Designing a nanobody against UspA

The target is the universal stress protein UspA from Eggerthellaceae: MAVNTMLVAYDESEGAARALDMAASLAETNPQAHIDIVYVVPIPMLDEQQMVNFREILDMMLSDGEELLAEAGQRMGEDVAARTDSLLLTGTSPATEILKLIDQRDYDLVIVGNRGLSGLKEYMGSVSHKVLHGSSVPVLIAK

The starting nanobody, numbered sequentially rather than by an antibody scheme: EVQLVESGGGLVQAGGSLRLSCVASGIDVEKRWIAWYRQPPGNERDWVATIFKDFILQADSVKGRFTVSRDNAKNTLYLQMNSLEPEDTATYYCWDLYEDIWGQGTLVTVSS

This is the structural model for those sequences.
Amino acid sequence: MAVNTMLVAYDESEGAARALDMAASLAETNPQAHIDIVYVVPIPMLDEQQMVNFREILDMMLSDGEELLAEAGQRMGEDVAARTDSLLLTGTSPATEILKLIDQRDYDLVIVGNRGLSGLKEYMGSVSHKVLHGSSVPVLIAK
Amino acid sequence: EVQLVESGGGLVQAGGSLRLSCVASGIDVEKRWIAWYRQPPGNERDWVATIFKDFILQADSVKGRFTVSRDNAKNTLYLQMNSLEPEDTATYYCWDLYEDIWGQGTLVTVSS
């Protein structure tokens, strides 16, 4: 079973960077592989007055997201980068937006990161956890 | 792991002050949209204040009485509450927007 279409749920964490590196490694061994890198800028549900106050923060969050995805693109070799697309999305729930994307496109594999280890209890980030539980396609957790 | 831990709540007389802390781990508070919310007894959670980078937003109901600040070295946010009134009685939570993670809360009771 070939893995030809991969989605990487990305953010600023070290786990997300490992997820991207894993996707890139898989793509290096499969010339047909394509990678989508997605970052979701979270938008809280705000009333009209709050939204006016929030707009400047939103603009900064969008700019940060663009920079994050640009940095992700620079992590890859020329061949894999040519087969990679970056998707900047917005939504009130990053996990929900990622799950909608999974349902709208035909991915073979979704790759998510895990947070670093601390003590006896290991947590995936809340976004990664929700994607794992809600995905209609296989999910690989990059540890 | 991502965790938020609130502290500093307690019983205070009307007109008094309290300083709440929200200590974060697993995230960098300087880089995150983090908010203070409160839940009065028997009511829904209400937004109190938000901080993101150098931007601070506050609900109209607390302007002039509450101040939000951040100590990046301690990875901690603060809510300084002055001129407290009984209607400020609530459990106070901090919340990280991206992860949709809440702290366990700290109870503030303002007696008349």

All structures and binding outcomes here are computer predictions, not laboratory measurements.

Round 1. The starting design is the first reference. Its R32, in CDR1, forms a salt bridge with target E12, and its Y98, in CDR3, rests against target D11, Y39, P42, P94 and V127. Are R32Q and Y98A together expected to enhance or reduce affinity? Result: Expected to reduce it. No reliable pose emerges, and the two changes cannot be judged separately.

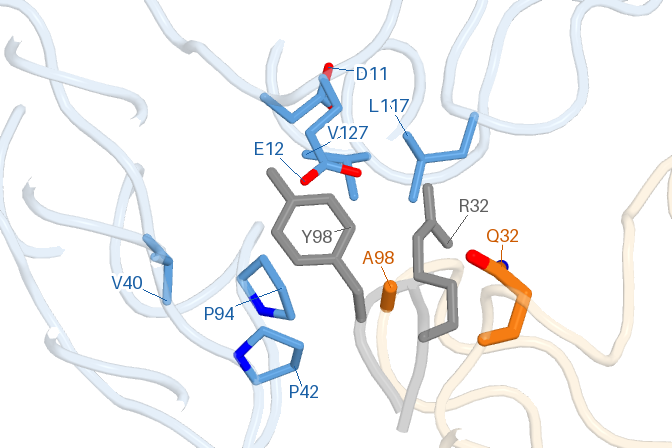
Y98A and R32Q with target E12, P42 and P94; in close-ups, old side chains are gray, new ones orange and target residues blue. Dashes in these pictures mark polar contacts in a single prediction; some don't hold up in repeat predictions, and the text doesn't count them.

Round 2. Binder L57, in CDR2, touches I57 on a target helix. What happens to binding when the nanobody carries L57W and, at the tyrosine beside target P42, Y98I? Result: Binding probably deteriorates. The pose is again uncertain. Isoleucine may be a poor substitute for a broad ring, though the bulky tryptophan could also contribute.

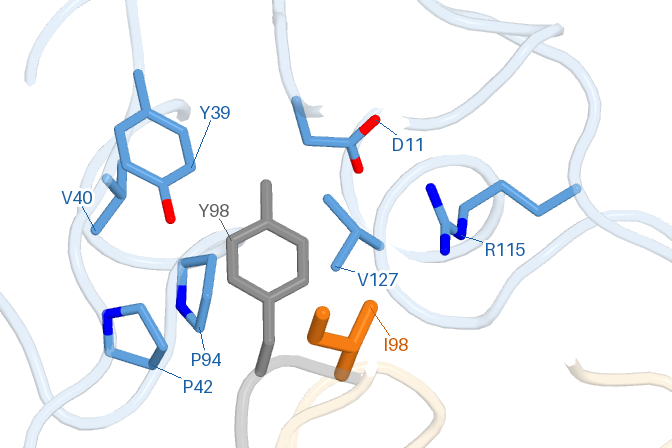
Y98I with target Y39, P42 and P94.

Round 3. Binder L97, in CDR3, lies against target P42 and P44. Suppose L97M were introduced with Y98S next door. What would happen to binding? Result: It would probably weaken. The binder cannot be placed with confidence. Methionine stays hydrophobic, whereas serine gives up most of the tyrosine's surface, making it the likelier cause.

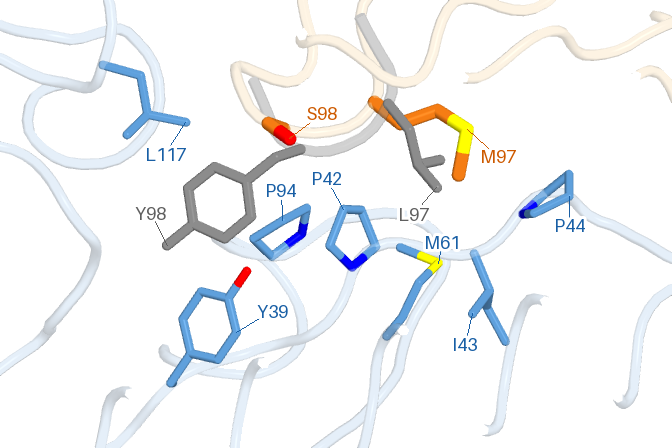
Y98S and L97M with target P42, P44 and P94.

Round 4. Binder D100, in CDR3, pairs with target K130, while L57 touches target I57. True or false: relative to the reference, L57F with D100P is predicted to favor binding. Result: False; predicted binding falls sharply. There is no dependable pose to inspect. Proline removes a charge and restricts the backbone, but the larger ring at binder position 57 may also matter.

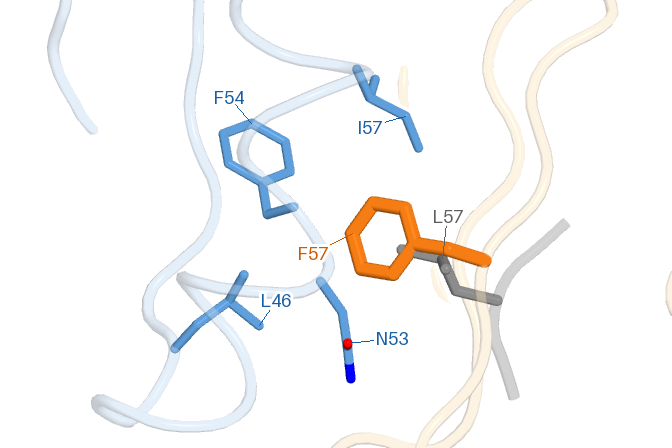
L57F with target N53, F54 and I57.

Round 5. Binder F55, in CDR2, covers target E56, I57 and M60, and R32 pairs with target E12. Are R32Y and F55K expected to enhance or reduce affinity? Result: Expected to do neither, so the reference stays. Y32 trades the salt bridge for contact with target L117, and K55 keeps only M60. Neither old side chain seems indispensable.

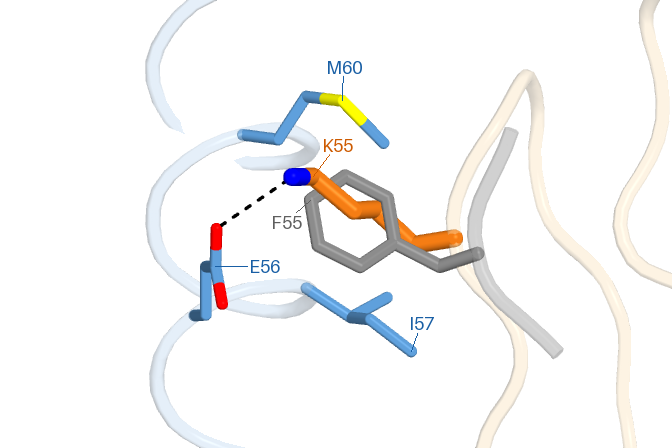
F55K with target E56, I57 and M60.

Round 6. Binder Y98 still sits among target D11, Y39, P42, P94 and V127. What happens to binding with Y98L alone? Result: Binding probably deteriorates, and no trustworthy pose is found. This isolates the tyrosine: even a sizeable hydrophobic replacement falls short, suggesting that the site needs the ring's shape or its hydroxyl.

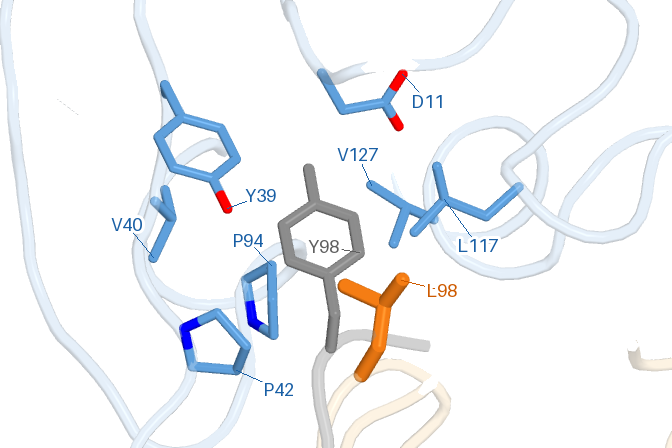
Y98L with target D11, Y39, P42, P94 and V127.

Round 7. Binder K31, in CDR1, has no steady partner, and F52, in CDR2, lies on target I57, M60 and M61. Suppose K31R and F52Y were introduced. What would happen to binding? Result: It would likely improve, and this becomes the reference. R31 reaches target E12, while Y52 keeps the ring's contacts and adds a hydrogen bond to target D64. Either gain may offset the loss of binder D100's salt bridge.

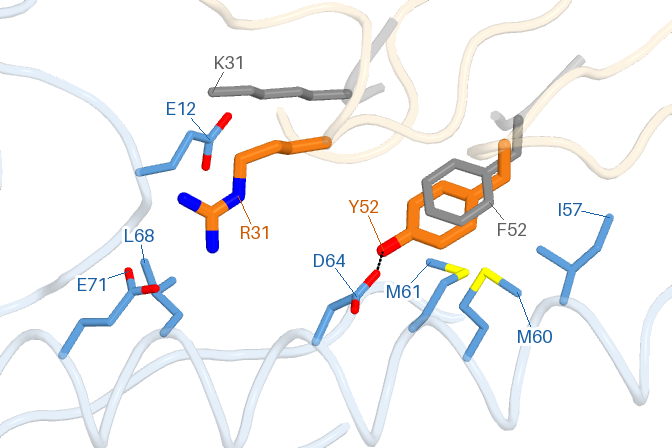
F52Y and K31R with target E12, I57, M60, M61 and D64.

Round 8. Binder K53, in CDR2, forms a salt bridge with target D64, and L97 touches target P42 and P44. True or false: K53I with L97K is predicted to favor binding. Result: False; binding is predicted to be much weaker, with no reliable pose. Removing a charge pair and placing a charge against nonpolar prolines are both plausible costs.

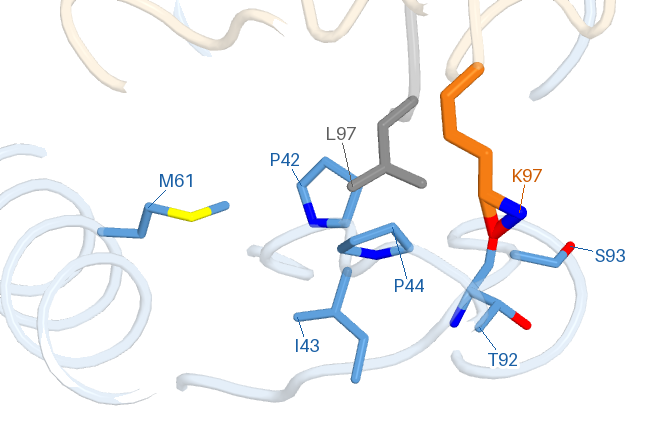
L97K with target P42 and P44.

Round 9. Binder W33, in CDR1, contacts target P44, F54 and M61. Is W33A expected to enhance or reduce affinity? Result: Expected to enhance it, and the change is kept. A33 touches only M61, and binder L57 leaves target I57. However, binder Y37 now hydrogen-bonds to the backbone of target M45, W47 meets target L46, and W95 meets target P44. The tryptophan's bulk may have held this target loop away from the nanobody.

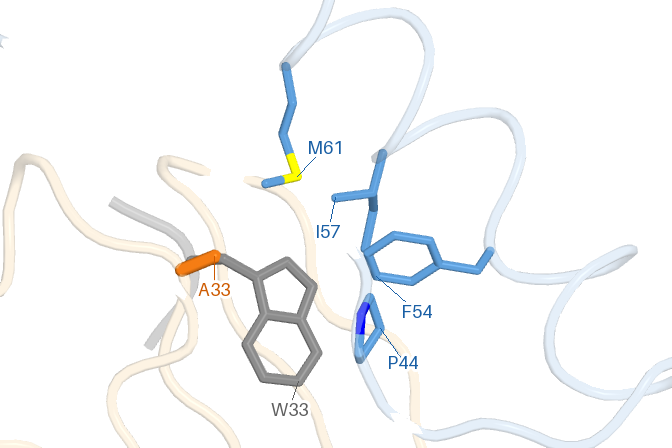
W33A with target P44, F54, I57 and M61.

Round 10. Binder L57 now touches target N53 and F54, and L97 remains on target P42 and P44. What happens to binding with L57I and L97I? Result: Binding probably deteriorates. The binder's I57 exchanges target F54 for target I57, its I97 keeps both prolines, and its R31 loses target E12. These modest shifts do not clearly explain the decline.

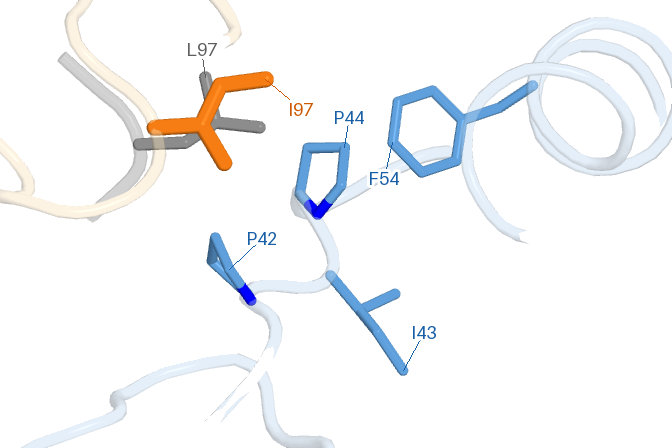
L97I with target P42 and P44.

Round 11. Binder F55 lies across target E56, I57 and M60, with L57 against target N53 and F54. Suppose F55K and L57A were introduced. What would happen to binding? Result: It would likely improve, and both are carried forward. K55 keeps all three contacts and forms a salt bridge with E56, while A57 touches target F54 and I57. Binder D46, W47 and T50 gain contacts with target Q50, N53 and I57, respectively. F55K brought no net gain alongside R32Y, so it may benefit here from a closer fit allowed by the alanines.

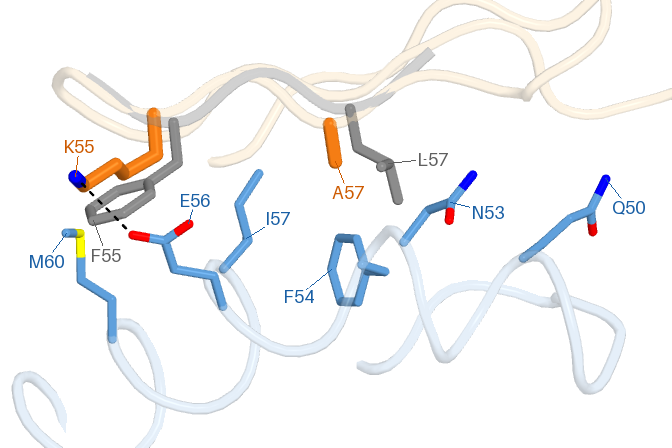
F55K and L57A with target N53, F54, E56, I57 and M60.

Round 12. Binder Y52 spans target I57, M60 and M61 and hydrogen-bonds to D64, while L97 covers target P42 and P44. True or false: Y52T with L97P is predicted to favor binding. Result: False; predicted binding drops steeply. T52 retains only M60 and P97 only P42. Binder D46 and W47 lose contacts too. The shorter side chains probably leave both hydrophobic patches underfilled.

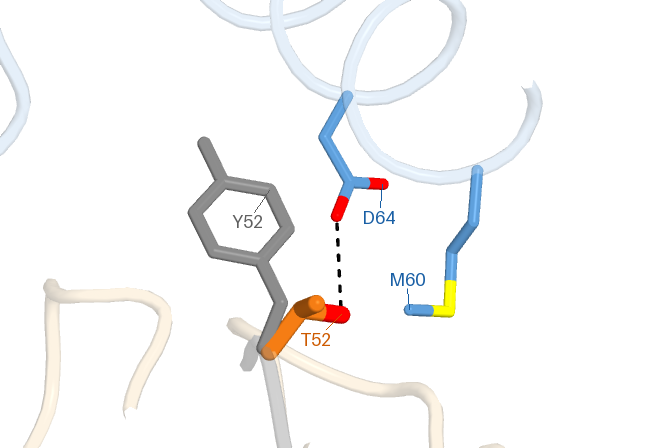
Y52T with target M60 and D64, the old binder overlaid on the new pose.

Round 13. The same binder pair, Y52 on the target helix and L97 on the prolines, becomes Y52D and L97D. Is this expected to enhance or reduce affinity? Result: Expected to reduce it greatly. Again the new residues keep only target M60 and P42, and a new hydrogen bond from binder Y98 to target D11 does not compensate. Carboxylates likely suit these nonpolar surfaces poorly, and target D64 may repel D52.

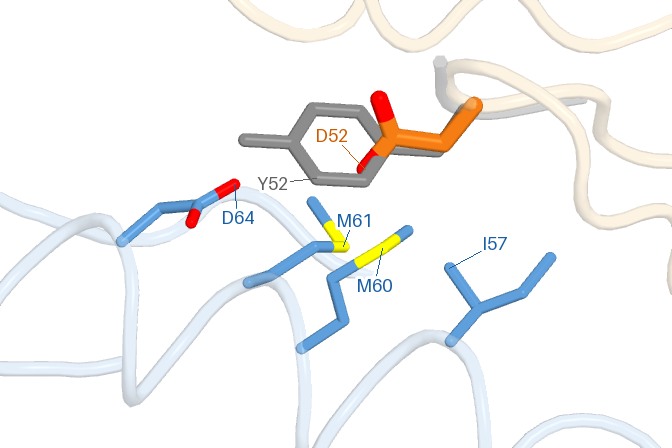
Y52D with target I57, M60, M61 and D64.

Round 14. Binder L97 still contacts target P42 and P44. What happens to binding with L97F alone? Result: Binding probably stays level, and the reference keeps leucine. F97 holds both prolines and also reaches target F54. There appears to be room for a larger hydrophobic group, but no reward for it.

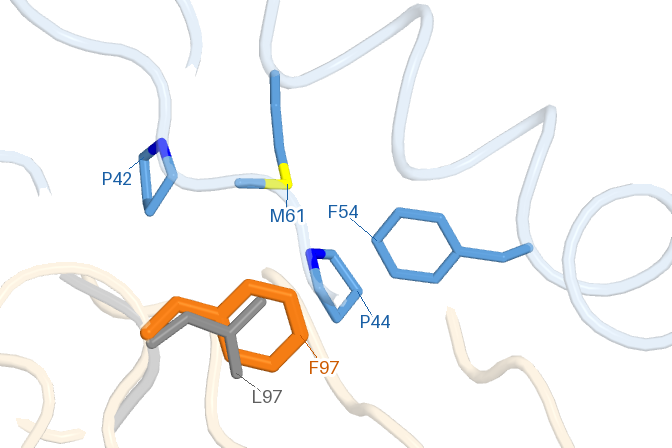
L97F with target P42, P44 and F54.

Round 15. In CDR2, binder T50 touches target F54 and I57, while D54 only grazes target M60. Suppose T50E and D54S were introduced. What would happen to binding? Result: It would probably weaken. Both positions keep their partners, but binder D46 loses its hydrogen bond to target Q50, and K55 no longer lies against target E56. A charge beside two hydrophobic residues is the likelier problem.

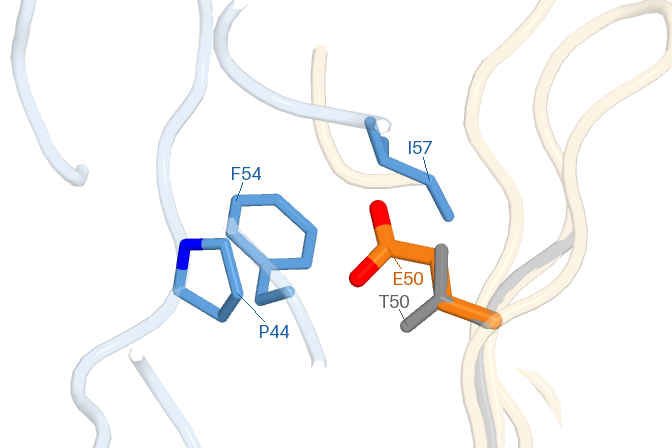
T50E with target P44, F54 and I57.

Round 16. Binder Y52 hydrogen-bonds to target D64, and K55 pairs with target E56. True or false: Y52F with K55L is predicted to favor binding. Result: False; predicted binding is about the same, and the reference stands. Both polar links disappear, but F52 still touches target M60, M61 and D64, and L55 covers target E56, I57 and M60. Covering this helix may matter more than either link.

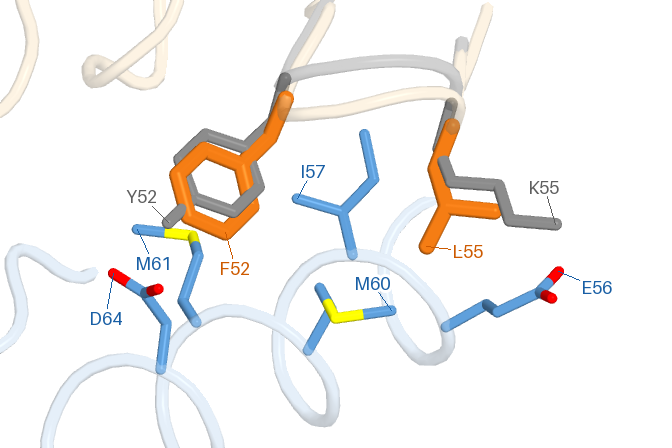
Y52F and K55L with target E56, I57, M60, M61 and D64.

Round 17. Binder G26, in CDR1, makes a backbone hydrogen bond to Y123 in a target loop, and W95, in CDR3, touches target P44. Are G26R and W95V expected to enhance or reduce affinity? Result: Expected to enhance it, giving a new reference. R26 keeps the bond and also lies against Y123. V95 has no steady partner, but binder W47 now reaches P44, while D46 loses target Q50. The added contact, the reduced bulk or both may be responsible.

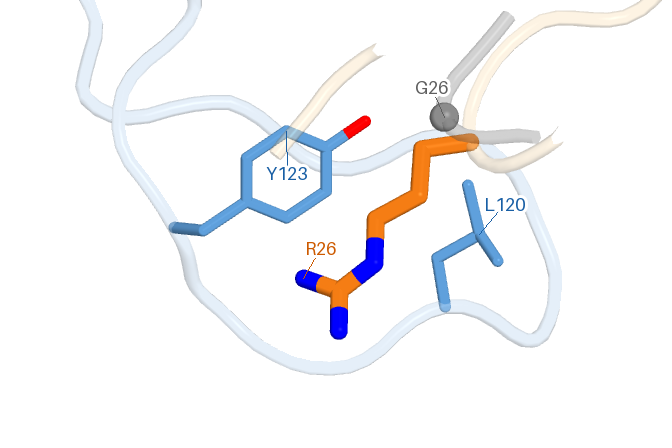
G26R with target L120 and Y123.

Round 18. Binder T50 sits against target F54 and I57, and Y52 spans target I57, M60, M61 and D64. What happens to binding with T50Y and Y52M? Result: Binding probably deteriorates severely, so neither is kept. Y50 touches target P44 and F54, while M52 leaves the helix and merely brushes target Y39. Binder K53 switches from target D64 to E12, which R32 loses, and K55 takes D64. Added bulk at 50 and the missing ring at 52 may have shifted CDR2.

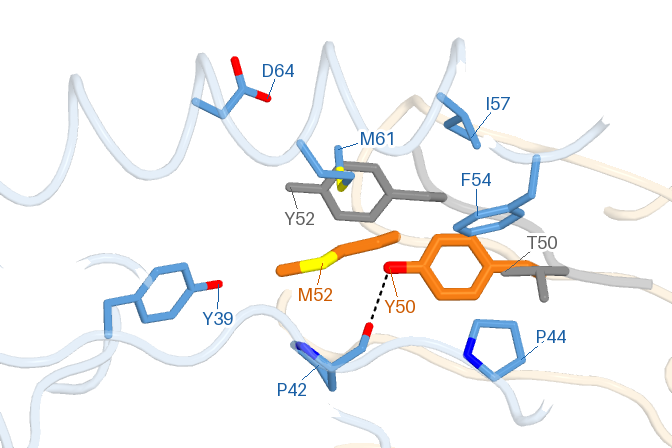
T50Y and Y52M with target Y39, P44, F54, I57 and D64.

The best design comes from round 17 and carries G26R, K31R, W33A, F52Y, F55K, L57A and W95V. Its modelled interface is confident, and it is predicted to bind far better than the start.

Its sequence is: EVQLVESGGGLVQAGGSLRLSCVASRIDVERRAIAWYRQPPGNERDWVATIYKDKIAQADSVKGRFTVSRDNAKNTLYLQMNSLEPEDTATYYCVDLYEDIWGQGTLVTVSS

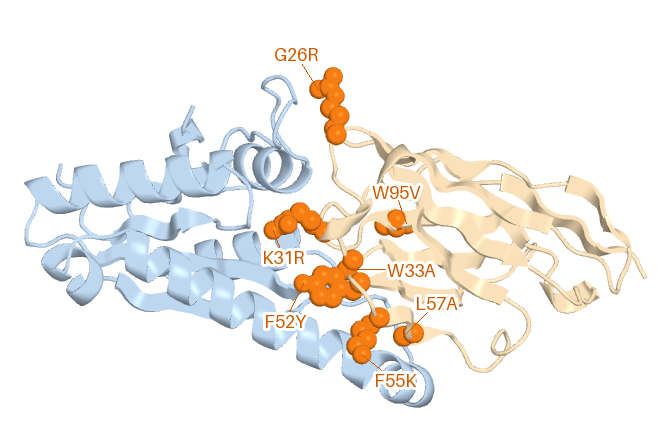
The final complex, with the target pale blue, the binder pale orange and side chains that differ from the start as orange spheres.

The predictions favor two aromatic anchors on the binder: tyrosine at 98, beside target Y39, P42 and P94, and tyrosine or phenylalanine at 52, on the helix bearing target M60 and M61. Binder position 97 suits leucine or phenylalanine against target P42 and P44. A small residue is favored at binder position 33, and the best design also has compact ones at 50, 57 and 95, though these were never tested alone.

Around this core, binder R32, K53 and K55 pair with target E12, D64 and E56, although the pairs at 32 and 55 appear replaceable. Binder R26 meets target Y123, and E99 hydrogen-bonds to target S126. On the binder, the predictions argue against replacing Y98 with a smaller residue and, less directly because those changes came in pairs, against losing the ring at 52, adding bulk at 50 or 57, or placing charges at 50, 52 or 97.